User: The target is a DUF1259 domain-containing protein from Bacillales: MGKVKAKAKASPQFRRLCNRFSAILGGTEHEITRGPVCFVSRNRKFNASILGRKTTSPLVRYQLFSFESLNSSGRALCLGETALFQNQVNRLLSNLRKNGIKVTAVHNHWLFDNPRLMYIHWESIDNPIAFARKVKRSIAFLG

The starting nanobody, numbered sequentially along its chain, is: QVQLQESGGGLVQPGGSLRLSCAASGTDIAFIFAGWYRQAPGKERELVASILLKKTTYYAESVEGRFTISRDNVKNTLYLQMNSLKPEDTAMYYCRDERSGSWGQGTQVTVSS

Predicted complex (target, then binder):
């Protein structure tokens, strides 16, 4: 069984950066975990059902963003993902690629959803604030 | 490899309380997106509660107001506080780390008079 070693505490500078990252992305909450890793979530507001039942579950209606491995030049591993409708996928993909962000996965999570929900994932090595601004612009059309 | 271990199940009278724990090992970051599920005999496994980060939670209607999901990111542990337990809460309870897809092996909760 593998063991997870304790990681160094996030510096005050990292915490301030995580706060700014979250603010730019419009996060509903954020948290710094071991690593340190800055995690930001944003609740999407849309109507959907699964197996004929309405859902507001965060498993369904989420956006999640993070950065970690911040180096001395101010660059980090930045990740993101969002729930979206099927007809929004190609536009978001194009927006992300226009900003130099790599798209890594596009797939469904649910078998019997209405409307059809898709999930798109992306990654970049970037300054976290620059990344947040690129993502904000890219996802703005989703609402 | 993420490994999950539930604990805290048991036999309890109606109206009683239990606190389930799910400890994760094999990763620095577990339960960023997580849930508790249950499966009663003869029934499908169902989502009971889920949590994203610290504050974004969902509860099945049948447990809302009685159950509370939470997590401790220092201990890499997910919790389910279950109050005002009813016989219909009897089930095997499973934790899941939704990002890794890992499941625990389950802990039995039995509510009987």
């Amino acid at each position: 069984m593998g063991k997870v070693k304790a990681k160094a505490k996030a510096s005050p500078q990292f915490r301030r950066l995580c706060n700014r990252f979250s603010a730019i992305l419009g996060g509903t909450e954020h948290e710094i975990t071991r690593g340190p890793v800055c995690f930001v979530s944003r609740n999407r507001k849309f109507n959907a059902s699964i197996l004929g039942r309405k859902t507001t579950s965060p498993l369904v209606r989420y956006q999640l963003f993070s950065f970690e491995s911040l180096n001395s030049s101010g660059r980090a591993l930045c990740l993101g993902e969002t729930a979206l409708f099927q007809n929004q996928v190609n536009r978001l993909l194009s927006n992300l690629r226009k900003n130099g962000i790599k798209v890594t996965a596009v797939h469904n999570h649910w078998l019997f959803d209405n409307p059809r929900l898709m999930y798109i994932h992306w990654e970049s090595i970037d300054n976290p604030i620059a990344f947040a601004r690129k993502v904000k612009r890219s996802i703005a059309f989703l609402g | 490899q993420v490994q999950l271990q539930e604990s805290g199940g048991g036999l309890v009278q109606p109206g009683g309380s239990l606190r389930l724990s799910c400890a994760a090992s094999g990763t620095d970051i577990a339960f960023i997106f997580a849930g508790w599920y249950r499966q009663a005999p003869g029934k499908e496994r169902e989502l009971v509660a889920s949590i994203l980060l610290k504050k974004t939670t969902y509860y099945a209607e049948s447990v809302e107001g009685r159950f509370t999901i939470s997590r401790d990111n220092v201990k890499n542990t997910l919790y389910l506080q279950m109050n005002s337990l009813k016989p219909e809460d009897t089930a095997m309870y499973y934790c899941r780390d939704e990002r890794s897809g890992s499941w625990g092996q389950g802990t039995q909760v039995t509510v009987s008079s």

All structures and outcomes here come from computed predictions, not from measurements of binding. What does T27V/L52I do?

Expert: It gives a predicted loss, so the starting design remains the baseline. The edits remove a hydroxyl in CDR1 and move a side-chain branch in CDR2. Neither design has a reliable placement on the target, so contacts cannot explain the result.

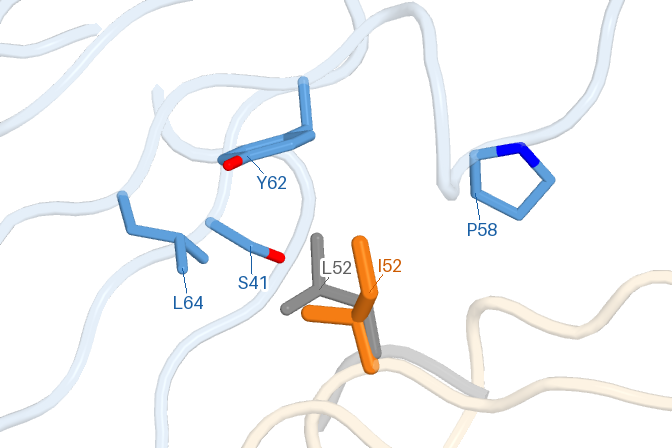
L52I, with the old side chain in gray, the new one in orange, and target residues S41, P58, Y62 and L64 in blue. Each close-up shows one of several predicted models, with close polar atoms joined by dashes; a bond that most other predictions lack is treated as absent in the text.

User: What about K54H in CDR2?

Expert: The prediction is essentially unchanged, and K54 stays. A shorter, mostly neutral side chain replaces the flexible, positive one, but the binding mode remains uncertain.

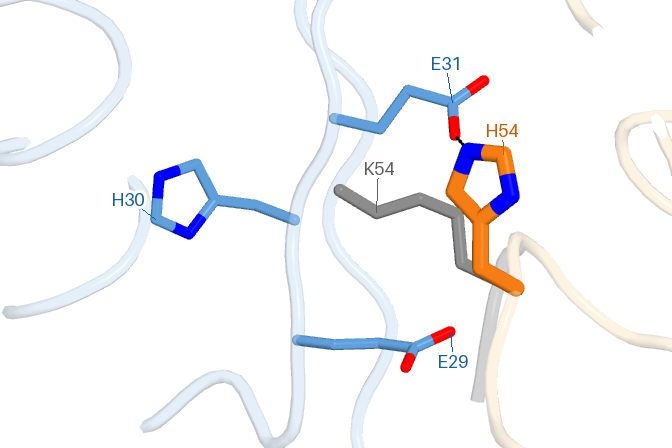
K54H beside target residues E29, H30 and E31.

User: And L53A, next door?

Expert: That is a predicted loss, and L53 is kept. Alanine offers less hydrophobic surface, which may matter, though there is no dependable structure to confirm it.

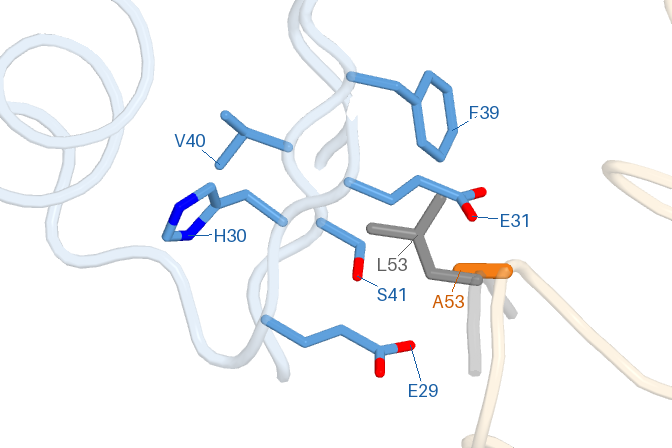
L53A with target residues E29 to E31 and F39 to S41.

User: How does I29W in CDR1 fare?

Expert: It brings a predicted gain and becomes the baseline. The nanobody now has a credible placement, with W29 lying against target T33, V37 and F39. The broad indole ring probably covers this largely hydrophobic strand surface better than isoleucine can.

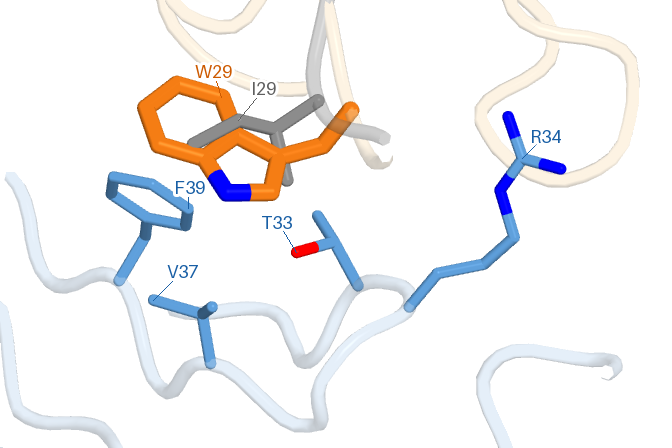
I29W with target residues T33, R34, V37 and F39.

User: With W29 in place, what does K54Y do?

Expert: It causes a large predicted loss. In the baseline, K54 makes a backbone hydrogen bond to target E29 and rests against E31, whereas the tyrosine variant cannot be placed reliably. A bulky, neutral ring may suit these acidic neighbors less well than a flexible, positive chain.

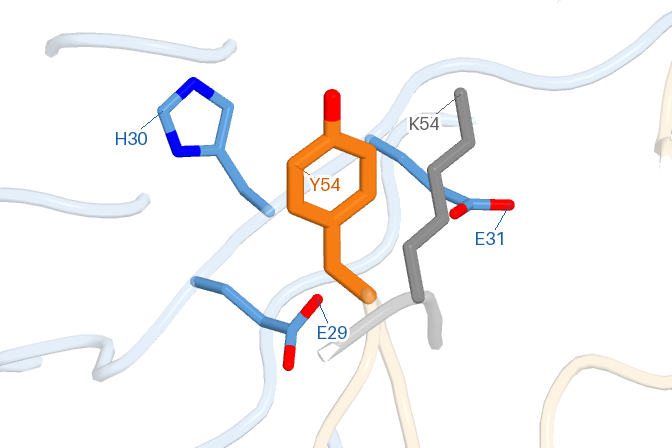
K54Y laid onto the baseline's pose, near target E29, H30 and E31.

User: And K54I?

Expert: This too is a large predicted loss, so K54 remains. The pose that held it against target E29 and E31 becomes uncertain. Isoleucine removes the charge, and its branch close to the main chain may also disturb the backbone hydrogen bond.

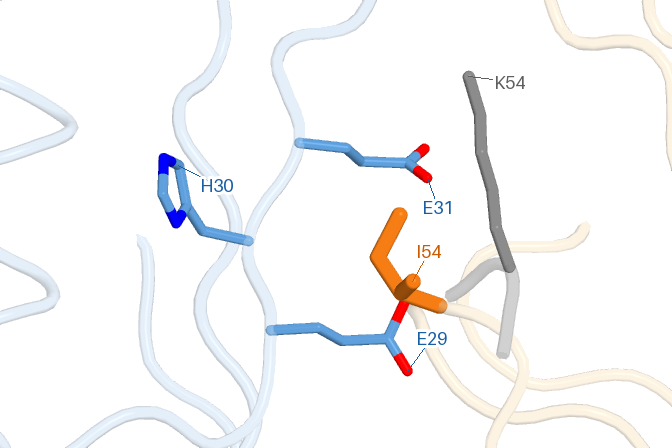
K54I overlaid on the baseline's pose, with target E29, H30 and E31.

User: What happens with F33G in CDR1?

Expert: A large predicted loss follows, and the edit is dropped. F33 sits against target P58, L59 and Y62, and with glycine no clear binding mode emerges. Removing the side chain likely leaves that hydrophobic patch uncovered and may loosen the binder's backbone.

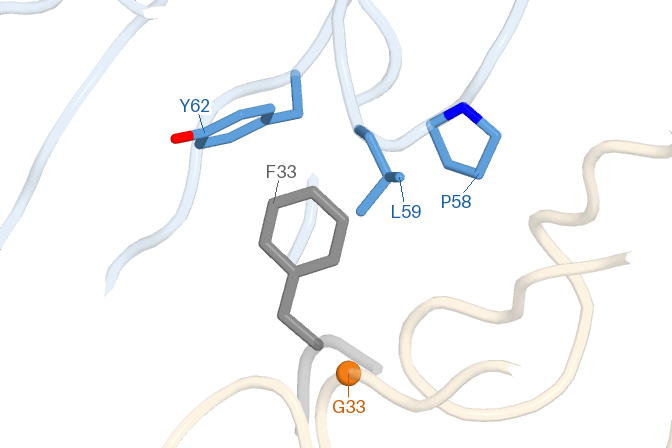
F33G facing target residues P58, L59 and Y62.

User: What about S50Y/L52V, both in CDR2?

Expert: The pair is a predicted loss, leaving the baseline as it is. S50 touches target L59, and L52 lies against target S41 and P58, but the variant has no trustworthy placement. Tyrosine might crowd its site, or valine might fall short of its partners; this trial cannot separate the two.

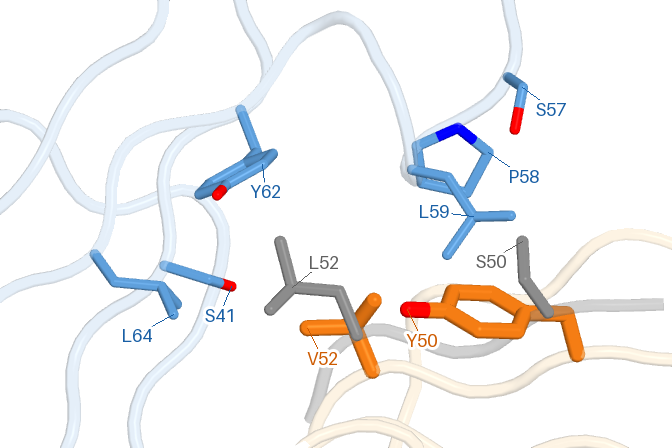
S50Y/L52V with target residues including S41, S57, P58 and L59.

User: How does I32T/L52Q come out?

Expert: It comes out as a large predicted loss and is not kept. I32 in CDR1 meets target F39 and L64, while L52 meets target S41 and P58. After the edits, the pose is unresolved. Both put polar groups where hydrocarbon was packed, a plausible cost, though neither can be blamed alone.

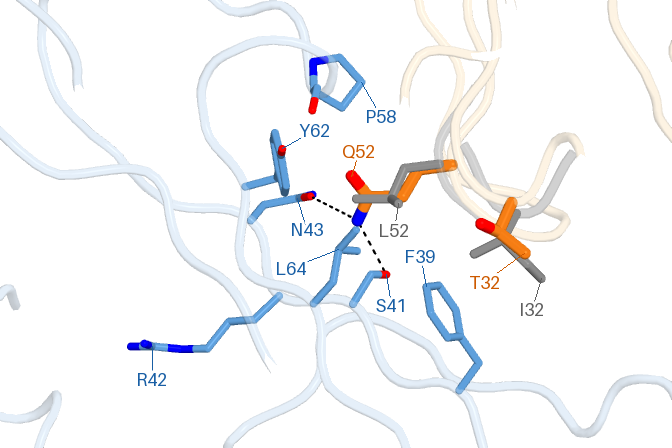
I32T/L52Q with target residues including F39, S41, P58 and L64.

User: What does K54R do?

Expert: The predicted outcome is about level, so the baseline keeps K54. Arginine retains the backbone hydrogen bond to target E29, adds a hydrogen bond to the backbone of H30 and forms a salt bridge with E31. Meanwhile, binder L52 loses contact with target P58, which may offset those additions. Positive charge seems to suit this position once W29 is present; histidine made no difference only in the earlier design, which lacked a settled pose.

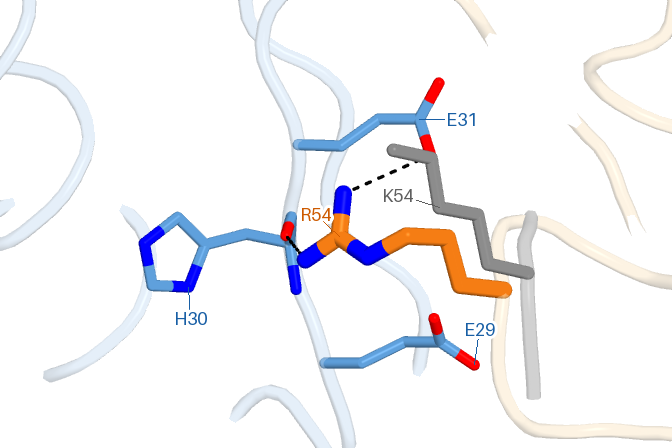
K54R alongside target residues E29, H30 and E31.

User: And F33I?

Expert: This edit yields a predicted gain and joins W29 in the baseline. Where phenylalanine touched target P58, L59 and Y62, isoleucine touches L59, Y62 and L64. Binder W29 also gives up its contact with target V37. Taken with the glycine result, this suggests that the site needs a hydrophobic side chain, and that a compact, branched one fits better than a ring.

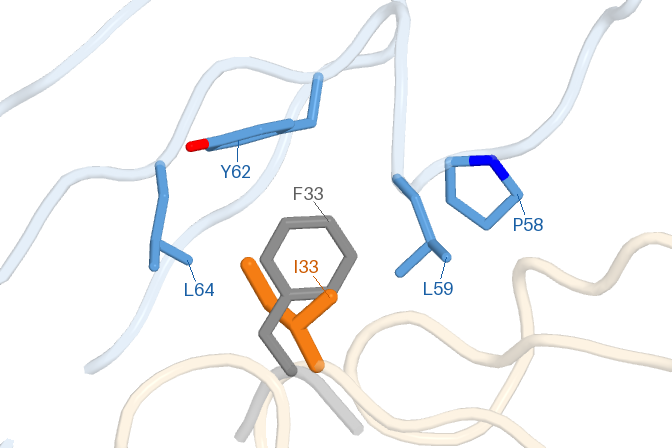
F33I among target residues P58, L59, Y62 and L64.

User: What is the effect of Y58K in CDR2?

Expert: The result is a predicted loss, and Y58 stays. Tyrosine rests on target S57, while lysine hydrogen-bonds to target T56 and touches P58. Elsewhere, binder L47 parts from target L59, and hydrogen bonds disappear between binder S50 and target S57 and between binder N73 and target E31. The new contacts apparently do not repay that wider disruption.

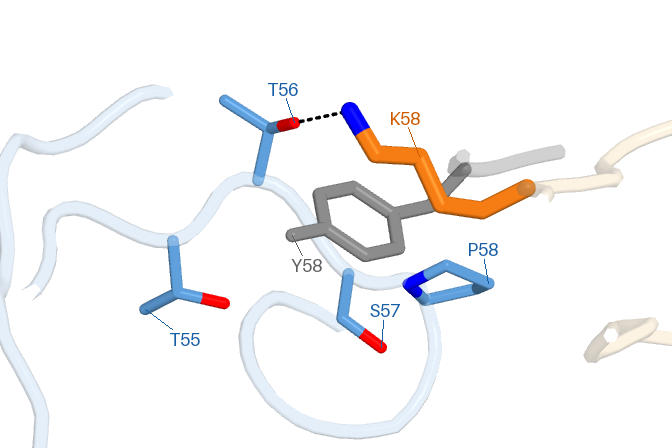
Y58K beside target residues T55, T56, S57 and P58.

User: What about T56N/R99H?

Expert: Together they produce a predicted gain, and both enter the baseline. In CDR2, T56 hydrogen-bonded to target E29; N56 bonds to target N43 instead and keeps the contact with P58. In CDR3, R99 lay against target L64 and formed a salt bridge with E81, whereas H99 only grazes them. Binder D28 also picks up a contact with target R34. The asparagine amide may be a good partner for N43, but neither edit is tested alone, and the contacts do not clearly explain a gain that comes with a lost salt bridge.

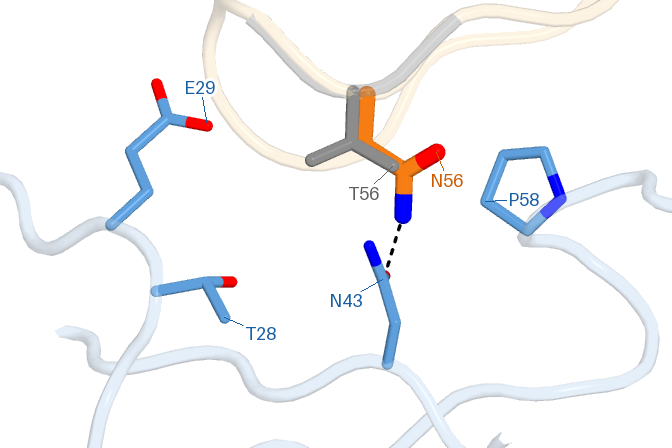
T56N with target residues T28, E29, N43 and P58.

User: How does L53F/N56D fare?

Expert: It shows a large predicted loss and is set aside. Baseline L53 nestles against target E29, H30, E31 and S41, and N56 bonds to target N43, but the variant's placement is uncertain. Phenylalanine may be too bulky, or aspartate may be repelled by target E29. Either or both could be responsible.

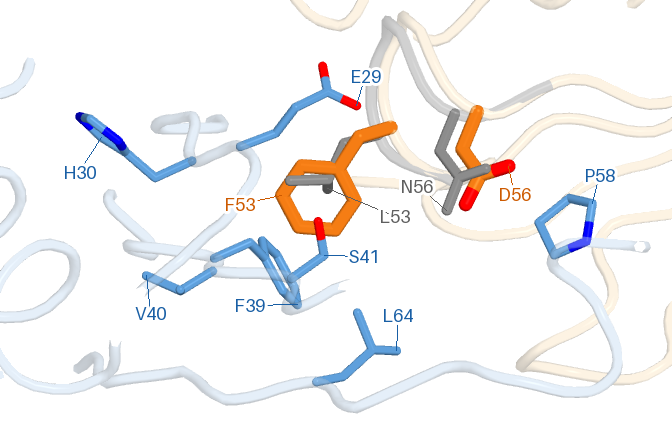
L53F/N56D with target residues including E29, H30, S41 and P58.

User: And I32F?

Expert: The predicted loss is large, so I32 is retained. Isoleucine fits against target F39 and L64, while phenylalanine leaves no convincing pose. Both are hydrophobic, so size or shape is the likely problem.

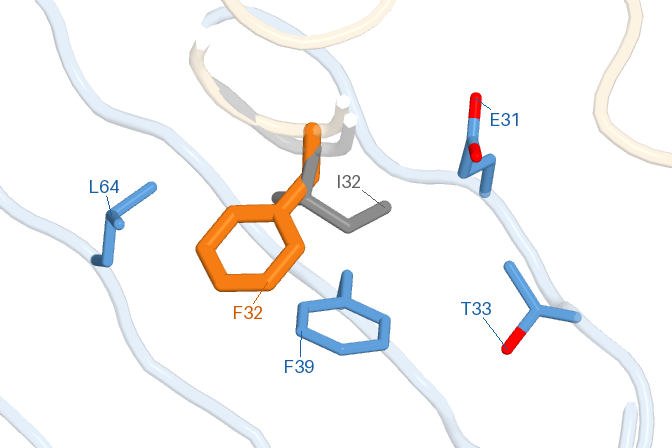
I32F near target residues E31, T33, F39 and L64.

User: Which design is best overall, and what does this target want from a binder?

Expert: The best is I29W/F33I/T56N/R99H, a large predicted gain over the start, with an interface modelled at moderate confidence. Its sequence is: QVQLQESGGGLVQPGGSLRLSCAASGTDWAFIIAGWYRQAPGKERELVASILLKKNTYYAESVEGRFTISRDNVKNTLYLQMNSLKPEDTAMYYCRDEHSGSWGQGTQVTVSS

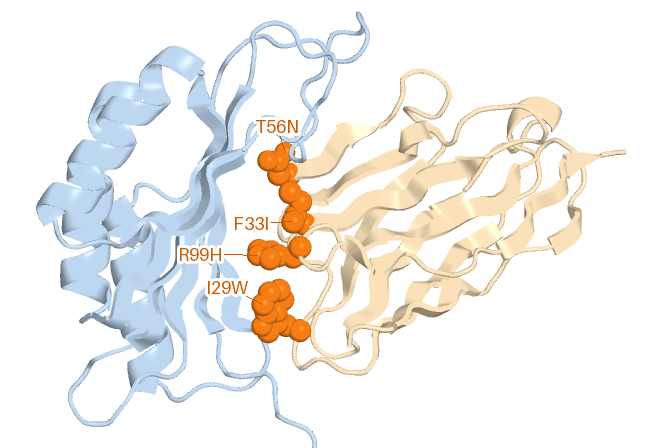
The whole final complex, with the target in pale blue, the binder in pale orange and side chains that differ from the start as orange spheres.

The predictions favor hydrophobic CDR1 side chains of the appropriate size: a broad tryptophan at 29 over target T33 and F39, an isoleucine at 32 against target F39 and L64, and another at 33 against target L59 and Y62. Binder L47, S50 and E98 also surround target L59.

In CDR2, they favor keeping leucines at 52 and 53 around target S41, and a small serine at 50 and tyrosine at 58 beside target S57. Position 54 appears to suit lysine or arginine. The backbones of K54 and K55 hydrogen-bond to target E29, while framework R71 and N73 engage target E31 through a salt bridge and a hydrogen bond. N56, which reaches target N43, and H99 are supported only as a pair.

The predictions argue against stripping down the side chain at 33 or 53, or placing phenylalanine at 32, tyrosine or isoleucine at 54, or lysine at 58. Less firmly, because the edits came in pairs, they also disfavor polar residues at 32 and 52, aromatic rings at 50 and 53, and a negative charge at 56.